The target was a CARD domain-containing protein from Clupeocephala: SSVVPGQRQSDKGHFVDRNRKELIDRVSNVVPILDHLLQEKVLKDEQYDDAMAERTAQTKMRFLFSGPLKSAGVRGKDVLLSALKEYEPYLIEDLEEKEG

The starting binder was an antibody Fv: VH: QVQLVQSGAEVKKPGASVKVSCKASGYTFTDYQIHWVRQAPGQGLEWMGNILPDSGYANYAEKFKNRVTMTRDTSISTAYMELSRLRSDDTAVYYCAREDELTGLDYWGQGTLVTVSS VL: DIVMTQSPLSLPVTPGEPASISCRSSQNLSRGKSNRNIEWYLQKPGQSPQLLIYKASTRFSGVPDRFSGSGSGTDFTLKISRVEAEDVGVYYCFQSLYNPKTFGQGTKVEIK

This is the structural model for those sequences.
């Protein structure tokens, strides 16, 4: 079977999609997140280079959501969430509390 | 060419607040994050937090979270750090520094001495 | 919080001789072979800190080639191949990978 037990995505979409605006506005530690996404092959080299070419953390995150993340599937979004929990733990904790 | 110029030294009593300014020139202010780092006399460097000048969102070290506010005014390319409920162990030189995401904290202000004494 | 432990904390050197400063982190700071978030700063007497080395081993613009950085994982080293009088000051390692970002305690290099 293709179904993975314990998948946490809700019917309203993935956590990162639900919190898109806050993630774009508040993530400051974006370069380590992009490095992680490249290492985990969520981003191809070209996509990583395009994201790194954005001038600010906010525009880097916006690029990610507007392009690569749309095609990344649940696995790619899970990898992003994992990186966010590692490098932006207080932001993620705050967002999880607001949803709870 | 790139410069970060900070406001002058301050003498404060315990319980007061201080607001240090950091005026940037020679680059596009909203393209670079500003970090605040302090140094008590004879001691090492301590990271306090940073601000995203484009969105205005700030991140704080937990130690300072309840007492520090970092803001900016993009119209005059200036970042601010305000520390409240001052204690004598807050006596330090406070630095602002620009983050270049490809390298690191590449330009620093001259430092602002804040002395807290009763 | 990530603890960055420097050794030694005080380093008197004879001009022209090499110097070596160790920095150990309480957690692995490498991403694969990347050390993007490890930097070294020098604070000369009476001055603001200045960036010397980024990505653990890359010299910042204008930094003489007698300075070199190396290491990965939890262990990082700054070396000065031949110490000059202008190299005196306090050297700090810094990690920016995890919040709060943290400096080592500093290593004071002075001429003896």
């Amino acid at each position: 079977s293709s179904v993975v037990p314990g998948q946490r995505q809700s019917d309203k979409g993935h956590f990162v999609d639900r919190n898109r605006k806050e993630l774009i506005d508040r993530v400051s530690n974006v370069v380590p997140i992009l490095d992680h996404l490249l290492q985990e092959k969520v981003l191809k080299d070209e996509q990583y280079d395009d994201a790194m070419a954005e001038r600010t953390a906010q525009t880097k995150m916006r690029f990610l959501f507007s392009g690569p993340l749309k095609s990344a599937g649940v696995r790619g979004k899970d990898v992003l969430l994992s990186a966010l929990k590692e490098y932006e733990p207080y932001l993620i904790e705050d967002l999880e509390e607001k949803e709870g | 060419q790139v410069q970060l110029v900070q406001s002058g030294a301050e003498v404060k009593k315990p319980g007061a607040s201080v607001k240090v300014s950091c005026k940037a020139s020679g680059y596009t202010f909203t393209d670079y994050q500003i970090h605040w780092v302090r140094q008590a006399p004879g001691q090492g460097l301590e990271w306090m937090g940073n601000i995203l000048p484009d969105s205005g969102y700030a991140n704080y070290a937990e130690k300072f979270k309840n007492r520090v506010t970092m803001t900016r005014d993009t119209s005059i390319s200036t970042a601010y750090m305000e520390l409240s409920r001052l204690r004598s162990d807050d006596t330090a030189v406070y630095y602002c520094a620009r983050e270049d995401e490809l390298t690191g904290l590449d330009y620093w202000g001259q430092g602002t001495l804040v002395t807290v004494s009763s | 919080d990530i603890v960055m432990t420097q050794s030694p904390l005080s380093l008197p050197v004879t001009p022209g001789e090499p110097a070596s400063i160790s920095c150990r982190s309480s957690q692995n700071l490498s991403r694969g072979k990347s050390n993007r978030n490890i930097e070294w700063y020098l604070q000369k007497p009476g001055q603001s800190p200045q960036l010397l080395i980024y990505k653990a081993s890359t010299r910042f613009s204008g930094v003489p080639d007698r300075f070199s950085g190396s290491g990965s994982g939890t262990d990082f080293t700054l070396k000065i191949s031949r110490v000059e009088a202008e190299d005196v000051g306090v050297y700090y390692c810094f990690q920016s990978l995890y919040n709060p970002k943290t400096f080592g305690q500093g290593t004071k290099v002075e001429i003896k």

The site centred on the target's Ser28–Asn29 loop and the hydrophobic Val31 and Pro32 that follow it. Around them lay target residues Asp25, Arg26, Arg55, Gln58 and Lys60 on the heavy-chain side, and Asp35, Glu86 and Tyr87 on the light-chain side. Numbering is sequential along each chain and follows no antibody scheme. All structures and outcomes were computed, and none was confirmed by experiment.

## Heavy-chain Q33Y and N59S

Gln33 in CDR-H1 and Asn59 in CDR-H2 both hydrogen-bonded to target Ser28, the glutamine to its backbone. Predicted binding by the Q33Y/N59S variant trailed far behind that of the running best, then the starting design.

The variant could not be placed reliably on the target. A bulky ring and a shortened side chain may have disrupted the bonding around Ser28, though neither was tested alone.

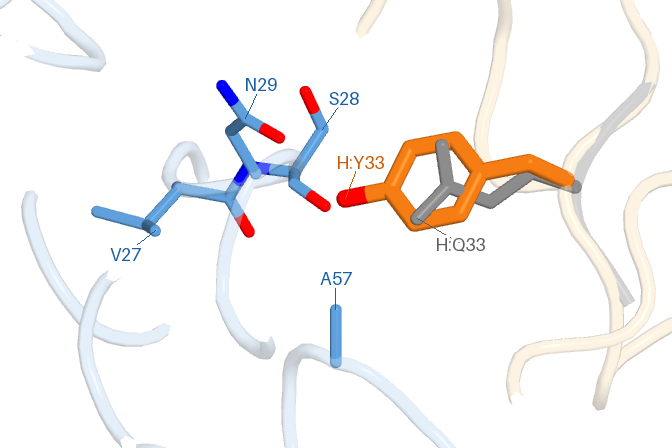
Heavy-chain Q33Y is laid onto the earlier pose near target Ser28 and Asn29, with the old side chain gray, the new one orange and target residues blue. Dashes in these pictures mark polar contacts in a single prediction; only those that persist from model to model count as bonds in the text.

## Heavy-chain L52G and light-chain R31K

Heavy-chain Leu52 in CDR-H2 rested against target Ser28, while light-chain Arg31 in CDR-L1 lay against target Tyr87 and hydrogen-bonded to it. Next to the running best, the L52G/R31K variant was predicted to bind far worse.

No dependable binding geometry emerged. Glycine removes a packing side chain and loosens the backbone, while lysine offers fewer hydrogen bonds than arginine, so either could have contributed.

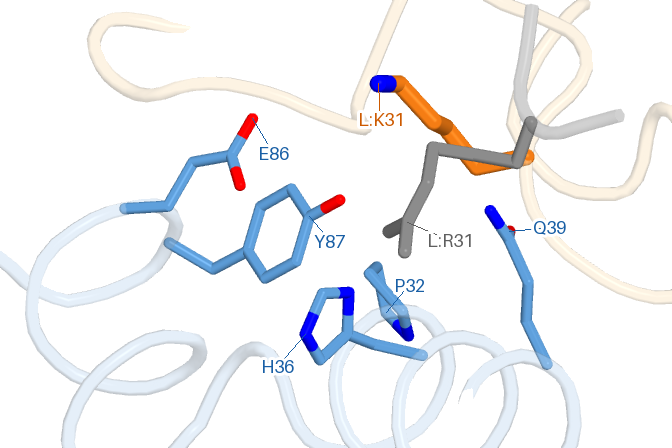
Light-chain R31K is shown with target His36, Glu86 and Tyr87.

## Light-chain N99Y

Asn99 in CDR-L3 only grazed target Tyr87. Compared with the running best, N99Y was predicted to leave affinity about the same, and it was not kept.

The tyrosine reached target Ser28 with a hydrogen bond, which perhaps only repaid the cost of taking polar groups out of water.

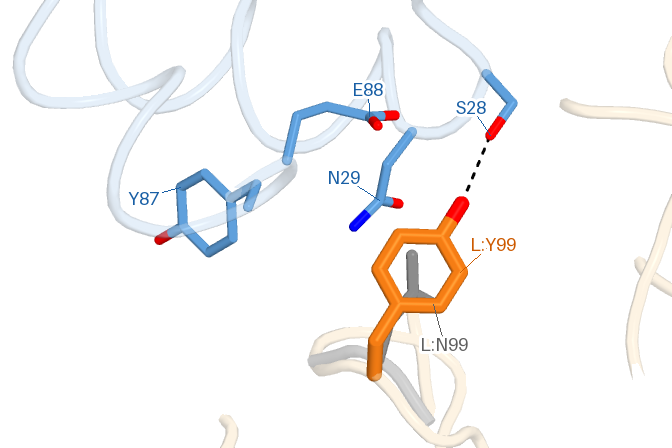
Light-chain N99Y is shown with target Ser28, Asn29 and Tyr87.

## Heavy-chain S55I and light-chain Y98R

Heavy-chain Ser55 in CDR-H2 sat against target Asp25 and hydrogen-bonded to its backbone. Light-chain Tyr98 in CDR-L3 lay across target Glu86 and Tyr87, bonding to the glutamate. Given S55I and Y98R, the variant was expected to fall far short of the running best in binding.

Its placement was too uncertain to assign contacts. Losing the serine hydroxyl, the aromatic ring or both may have cost it a foothold.

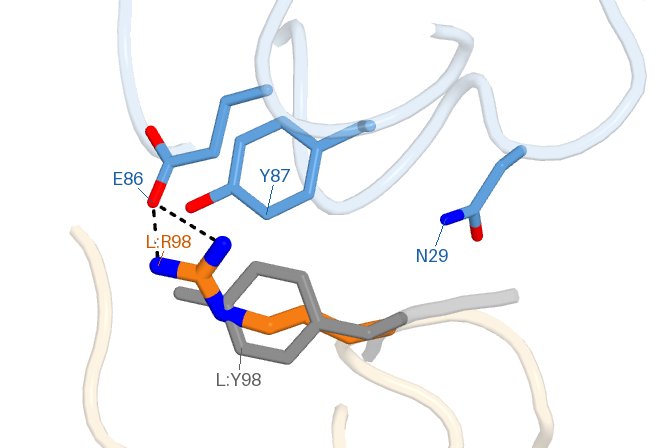
Light-chain Y98R is shown with target Asn29, Glu86 and Tyr87.

## Heavy-chain S55H

S55H put an imidazole ring in place of the hydroxyl that bonded to the backbone of target Asp25. The prediction classed this replacement as affinity-reducing.

Histidine touched and hydrogen-bonded to both target Asp25 and Gln58, but the backbone bond was no longer evident. A small, well-placed hydroxyl apparently suited this spot better than broader contact.

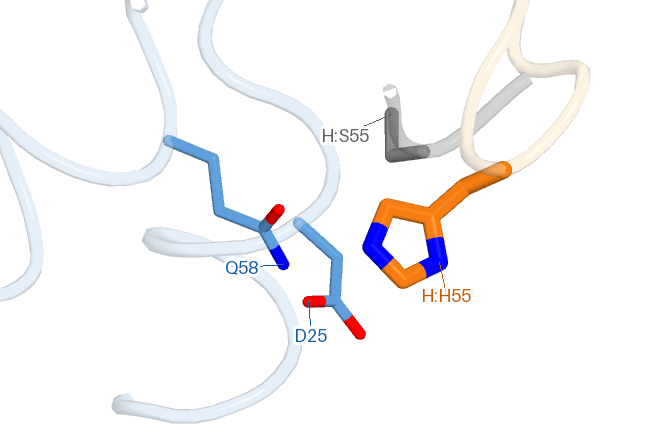
Heavy-chain S55H is shown with target Asp25 and Gln58.

## Heavy-chain N50D and S55H

In CDR-H2, Asn50 brushed target Ser28 and Ser55 held the backbone of target Asp25. Modelled binding by the N50D/S55H variant lagged far behind that of the running best.

The antibody adopted a different pose, with His55 bonding to target Lys21 and Asp25 and Asp50 making no lasting contact. The loss exceeded that from S55H alone, suggesting that a negative charge near Ser28 was unfavorable, at least alongside histidine.

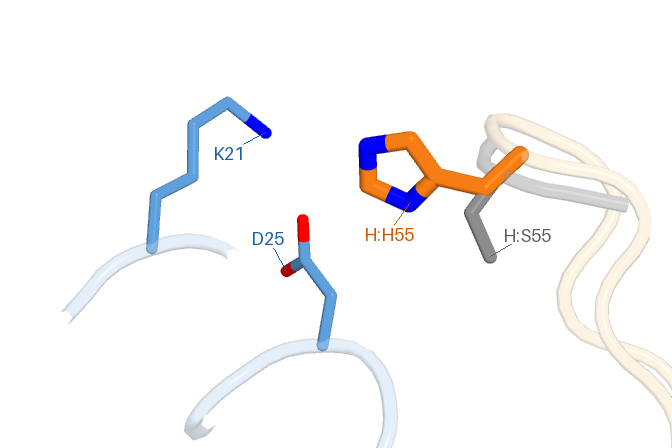
Heavy-chain S55H is shown near target Lys21 and Asp25, with the old binder laid onto the new pose.

## Heavy-chain D31Y

Asp31 in CDR-H1 lay against target Arg55. Next to the running best, the D31Y variant was computed to bind much more weakly.

Tyrosine still lay against Arg55, so the contacts alone did not explain the drop. Losing a negative charge beside the arginine, or adding bulk there, may have been responsible.

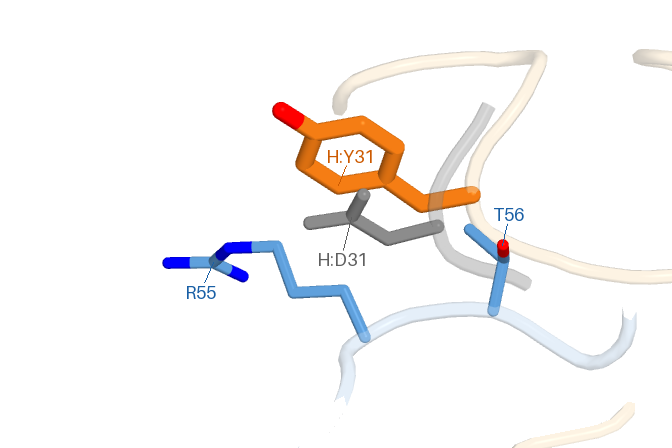
Heavy-chain D31Y is shown with target Arg55 and Thr56.

## Heavy-chain S55T and T103I

Ser55 bonded to the backbone of target Asp25, whereas Thr103 in CDR-H3 had no persistent target contact. S55T with T103I was predicted to enhance affinity over the running best, and both were carried forward.

Thr55 kept the backbone bond and also touched target Gln58, while Ile103 remained unengaged. Threonine plausibly added packing through its methyl group while retaining the hydroxyl, although an indirect effect of Ile103 was also possible.

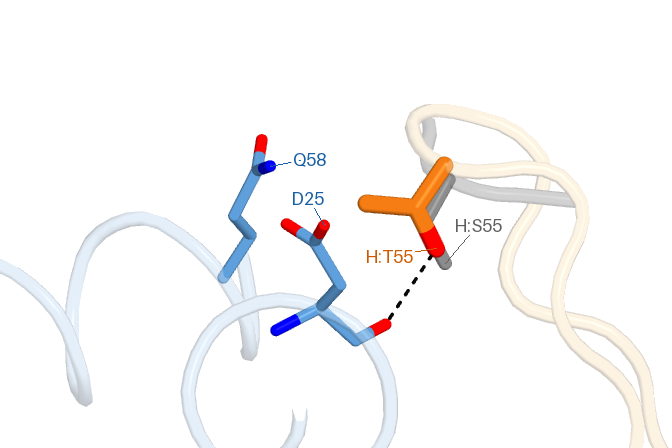
Heavy-chain S55T is shown with target Asp25 and Gln58.

## Light-chain R31K

In the updated running best, Arg31 hydrogen-bonded to target His36, Gln39 and Tyr87, leaned on His36 and formed a salt bridge with Glu86. Given R31K alone, the variant was expected to surpass the running best in binding, and it took over that role.

Lys31 retained only the salt bridge, so the contacts offered no clear reason for the gain. The result pointed to heavy-chain L52G as the likelier cause of the earlier paired loss, though the background had changed.

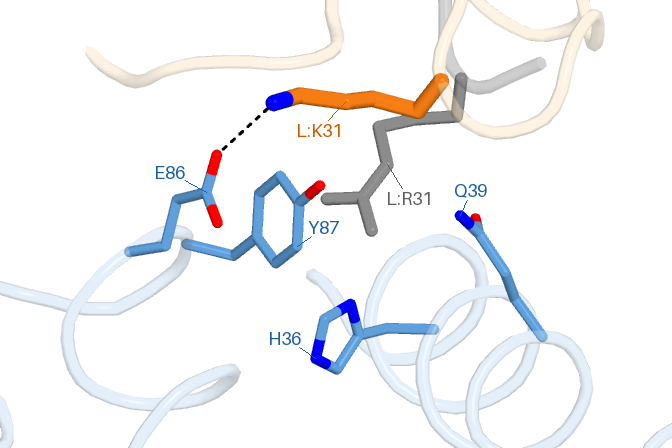
Light-chain R31K is shown with target His36, Gln39, Glu86 and Tyr87.

## Light-chain N37Y and N99Y

Asn37 in CDR-L1 scarcely reached target Pro32, and Asn99 only skimmed target Tyr87. Together, N37Y and N99Y were computed to be affinity-enhancing, and both were kept.

Tyr37 covered target Val31 and Pro32 and hydrogen-bonded to Asp35, while Tyr99 bonded to target Ser28 and lay against Asn29. Light-chain Lys101 gained a bond to Asn29, although heavy-chain Asp54 and Glu101 lost contact with target Thr56 and Val31, respectively. Since N99Y alone had been neutral in the starting design, the gain probably came from Tyr37 or from the pair acting together.

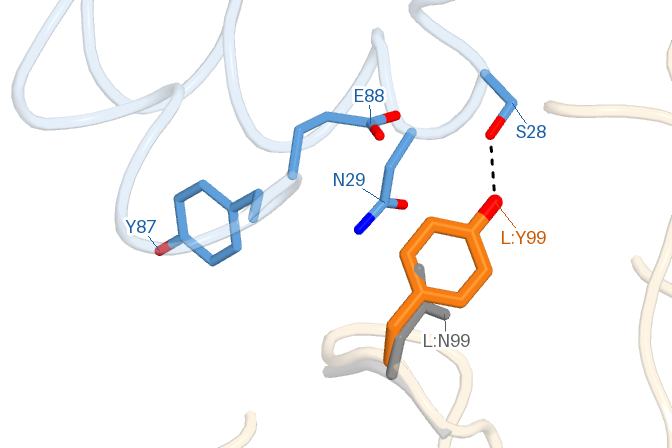
Light-chain N99Y is shown with target Ser28, Asn29 and Tyr87.

## Light-chain Y37F and K101L

Y37F removed the hydroxyl that bonded to target Asp35, and K101L in CDR-L3 removed the amine that bonded to target Asn29. Predicted binding by this variant fell far below that of the running best.

Phe37 still covered target Val31 and Pro32, but both hydrogen bonds were gone and Leu101 found no stable partner. Hydrophobic contact alone seemed insufficient, though the loss could not be divided between the replacements.

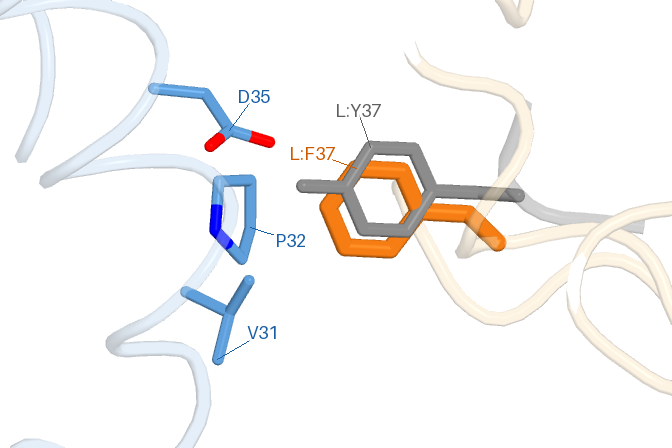
Light-chain Y37F is shown with target Val31, Pro32 and Asp35.

## Heavy-chain T55S and light-chain Y37N

These reversions replaced heavy-chain Thr55, on target Asp25, and light-chain Tyr37, on target Val31, Pro32 and Asp35. Next to the running best, the variant was predicted to bind worse.

Ser55 preserved the Asp25 contacts, whereas Asn37 only grazed Pro32. Light-chain Lys31 regained a salt bridge to target Glu86 that had lapsed. The missing tyrosine was the likelier cause of the decline, but it was not isolated.

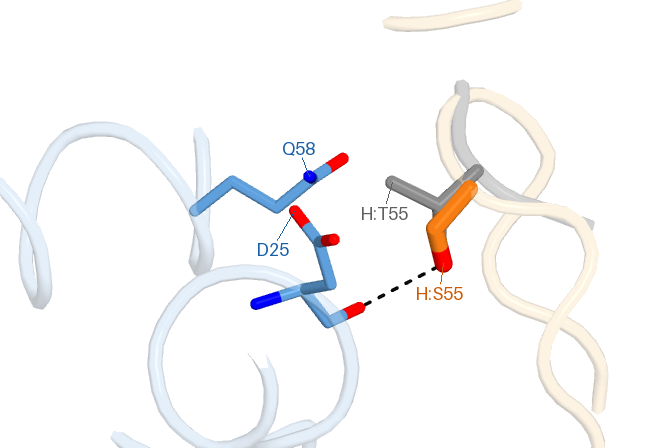
Heavy-chain T55S is shown with target Asp25 and Gln58.

## Heavy-chain T55I and L102S

Thr55 held the backbone of target Asp25, and Leu102 in CDR-H3 lightly touched target Met52. Compared with the running best, T55I with L102S was predicted to reduce affinity.

Ile55 stayed against Asp25 without the hydrogen bond, and Ser102 made no sustained contact. This fitted a preference for a hydroxyl at position 55, although losing the leucine may also have mattered.

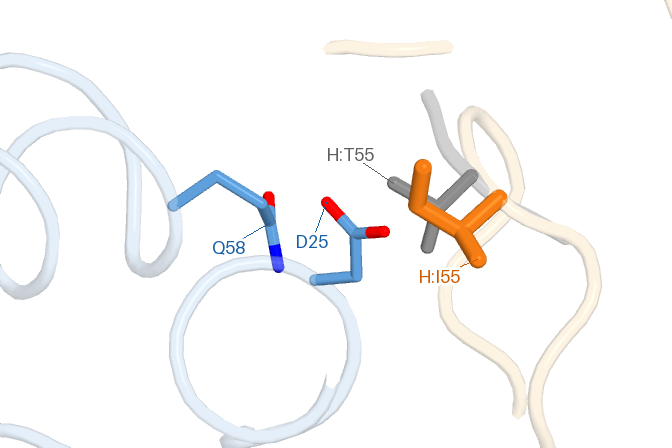
Heavy-chain T55I is shown with target Asp25 and Gln58.

## Light-chain K33Y

Lys33 in CDR-L1 had no regular partner on the target. Given K33Y, the variant was expected to fall short of the running best in binding.

Tyrosine found no partner either, leaving the result unexplained by contacts. Altered loop shape or charge may have played a part.

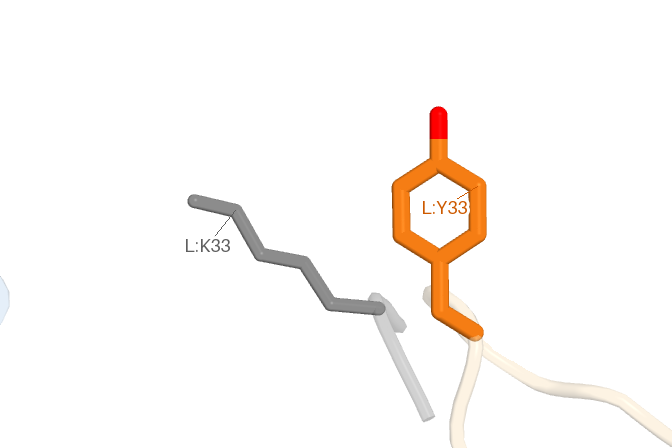
Light-chain K33Y is shown with no target residue near enough to be drawn.

## Heavy-chain L102V and light-chain Y99D

Heavy-chain Leu102 brushed target Met52, while light-chain Tyr99 bonded to target Ser28 and rested on Asn29. The prediction marked L102V with Y99D as affinity-reducing.

Val102 had no lasting contact. Asp99 bonded to Asn29 in place of the tyrosine's interactions, and light-chain Leu97 lost its backbone bond to that residue. The aspartate may have disturbed the bonding around Asn29, but the shorter valine could have shared the blame.

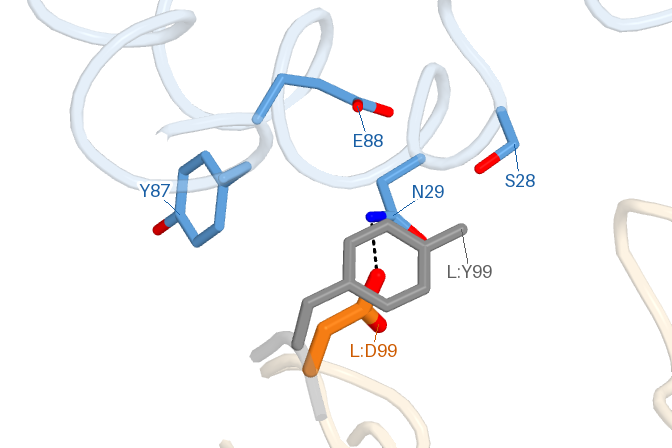
Light-chain Y99D is shown with target Ser28, Asn29 and Tyr87.

## Heavy-chain E101L and light-chain S96R

Heavy-chain Glu101 in CDR-H3 formed a salt bridge with target Lys60 and bonded to the backbone of Ala57. Light-chain Ser96 in CDR-L3 just reached target Asn29. Computed binding by the E101L/S96R variant surpassed that of the running best, and both replacements were adopted.

Leu101 made light contact with target Ser28, Val30, Val31, Thr56, Ala57 and Lys60, and neighboring heavy-chain Leu102 settled against Val31. Arg96 only grazed Asn29. This partly nonpolar patch may have accepted leucine more readily than a carboxylate that had to shed water, but neither replacement could be credited alone.

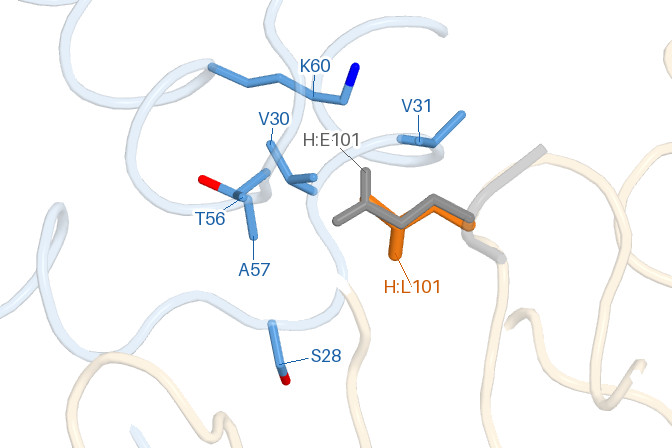
Heavy-chain E101L is shown with target Val30, Val31, Ala57 and Lys60.

## Heavy-chain D31N

Asp31 now lay against target Arg55 and Thr56 and formed a salt bridge with the arginine. Compared with the running best, D31N was predicted to roughly preserve affinity, and it was not adopted.

Asn31 touched both residues without the salt bridge, and the backbone of light-chain Gly32 gained a bond to target Gln39. The charge thus seemed dispensable here, making bulk the likelier problem with D31Y.

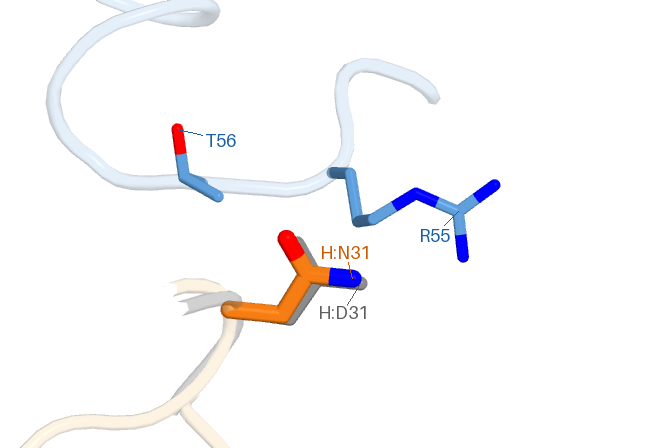
Heavy-chain D31N is shown with target Arg55 and Thr56.

## The resulting design

The overall best design carried heavy-chain S55T, E101L and T103I with light-chain R31K, N37Y, S96R and N99Y. It was predicted to bind far better than the starting antibody, through a confidently modelled interface.

Its sequence was: VH: QVQLVQSGAEVKKPGASVKVSCKASGYTFTDYQIHWVRQAPGQGLEWMGNILPDTGYANYAEKFKNRVTMTRDTSISTAYMELSRLRSDDTAVYYCAREDLLIGLDYWGQGTLVTVSS VL: DIVMTQSPLSLPVTPGEPASISCRSSQNLSKGKSNRYIEWYLQKPGQSPQLLIYKASTRFSGVPDRFSGSGSGTDFTLKISRVEAEDVGVYYCFQRLYYPKTFGQGTKVEIK

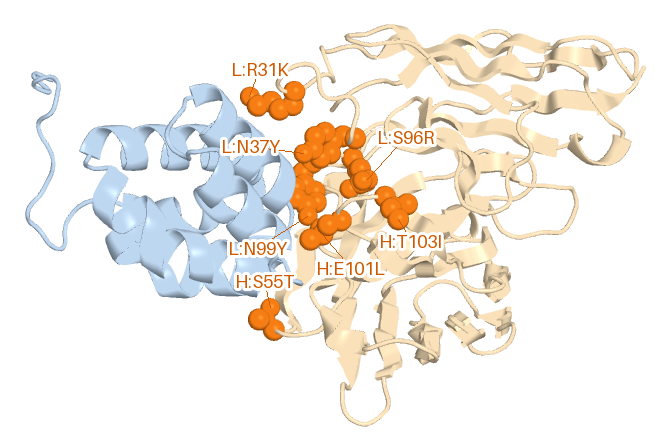
The whole final complex is shown with the target pale blue, the binder pale orange and the side chains that differ from the start as orange spheres.

At the centre of the site, the predictions favored hydrogen-bonding partners for target Ser28 and Asn29. These were heavy-chain Gln33 and Asn59, and light-chain Tyr99, Lys101 and the Leu97 backbone, with heavy-chain Leu52 packed alongside. Around target Val31 and Pro32 they favored nonpolar cover with a polar edge. Heavy-chain Leu101 and Leu102 and the ring of light-chain Tyr37 supplied the cover, while that tyrosine's hydroxyl and light-chain Arg36 engaged target Asp35.

At the rim, they favored a small hydroxyl side chain at heavy-chain 55 for the target Asp25 backbone, and a compact aspartate or asparagine at heavy-chain 31 beside target Arg55. On the light chain, they favored keeping Tyr98 against target Glu86 and Tyr87, with lysine at positions 31 and 33 even though neither held a steady contact in the final complex.

The predictions argued most directly against tyrosine at heavy-chain 31 or light-chain 33, and histidine at heavy-chain 55. Less certainly, because the evidence came from paired replacements, they also argued against glycine at heavy-chain 52, new acidic residues beside target Ser28 and Asn29, and nonpolar replacements that removed hydrogen bonds to target Asp25, Asn29 or Asp35.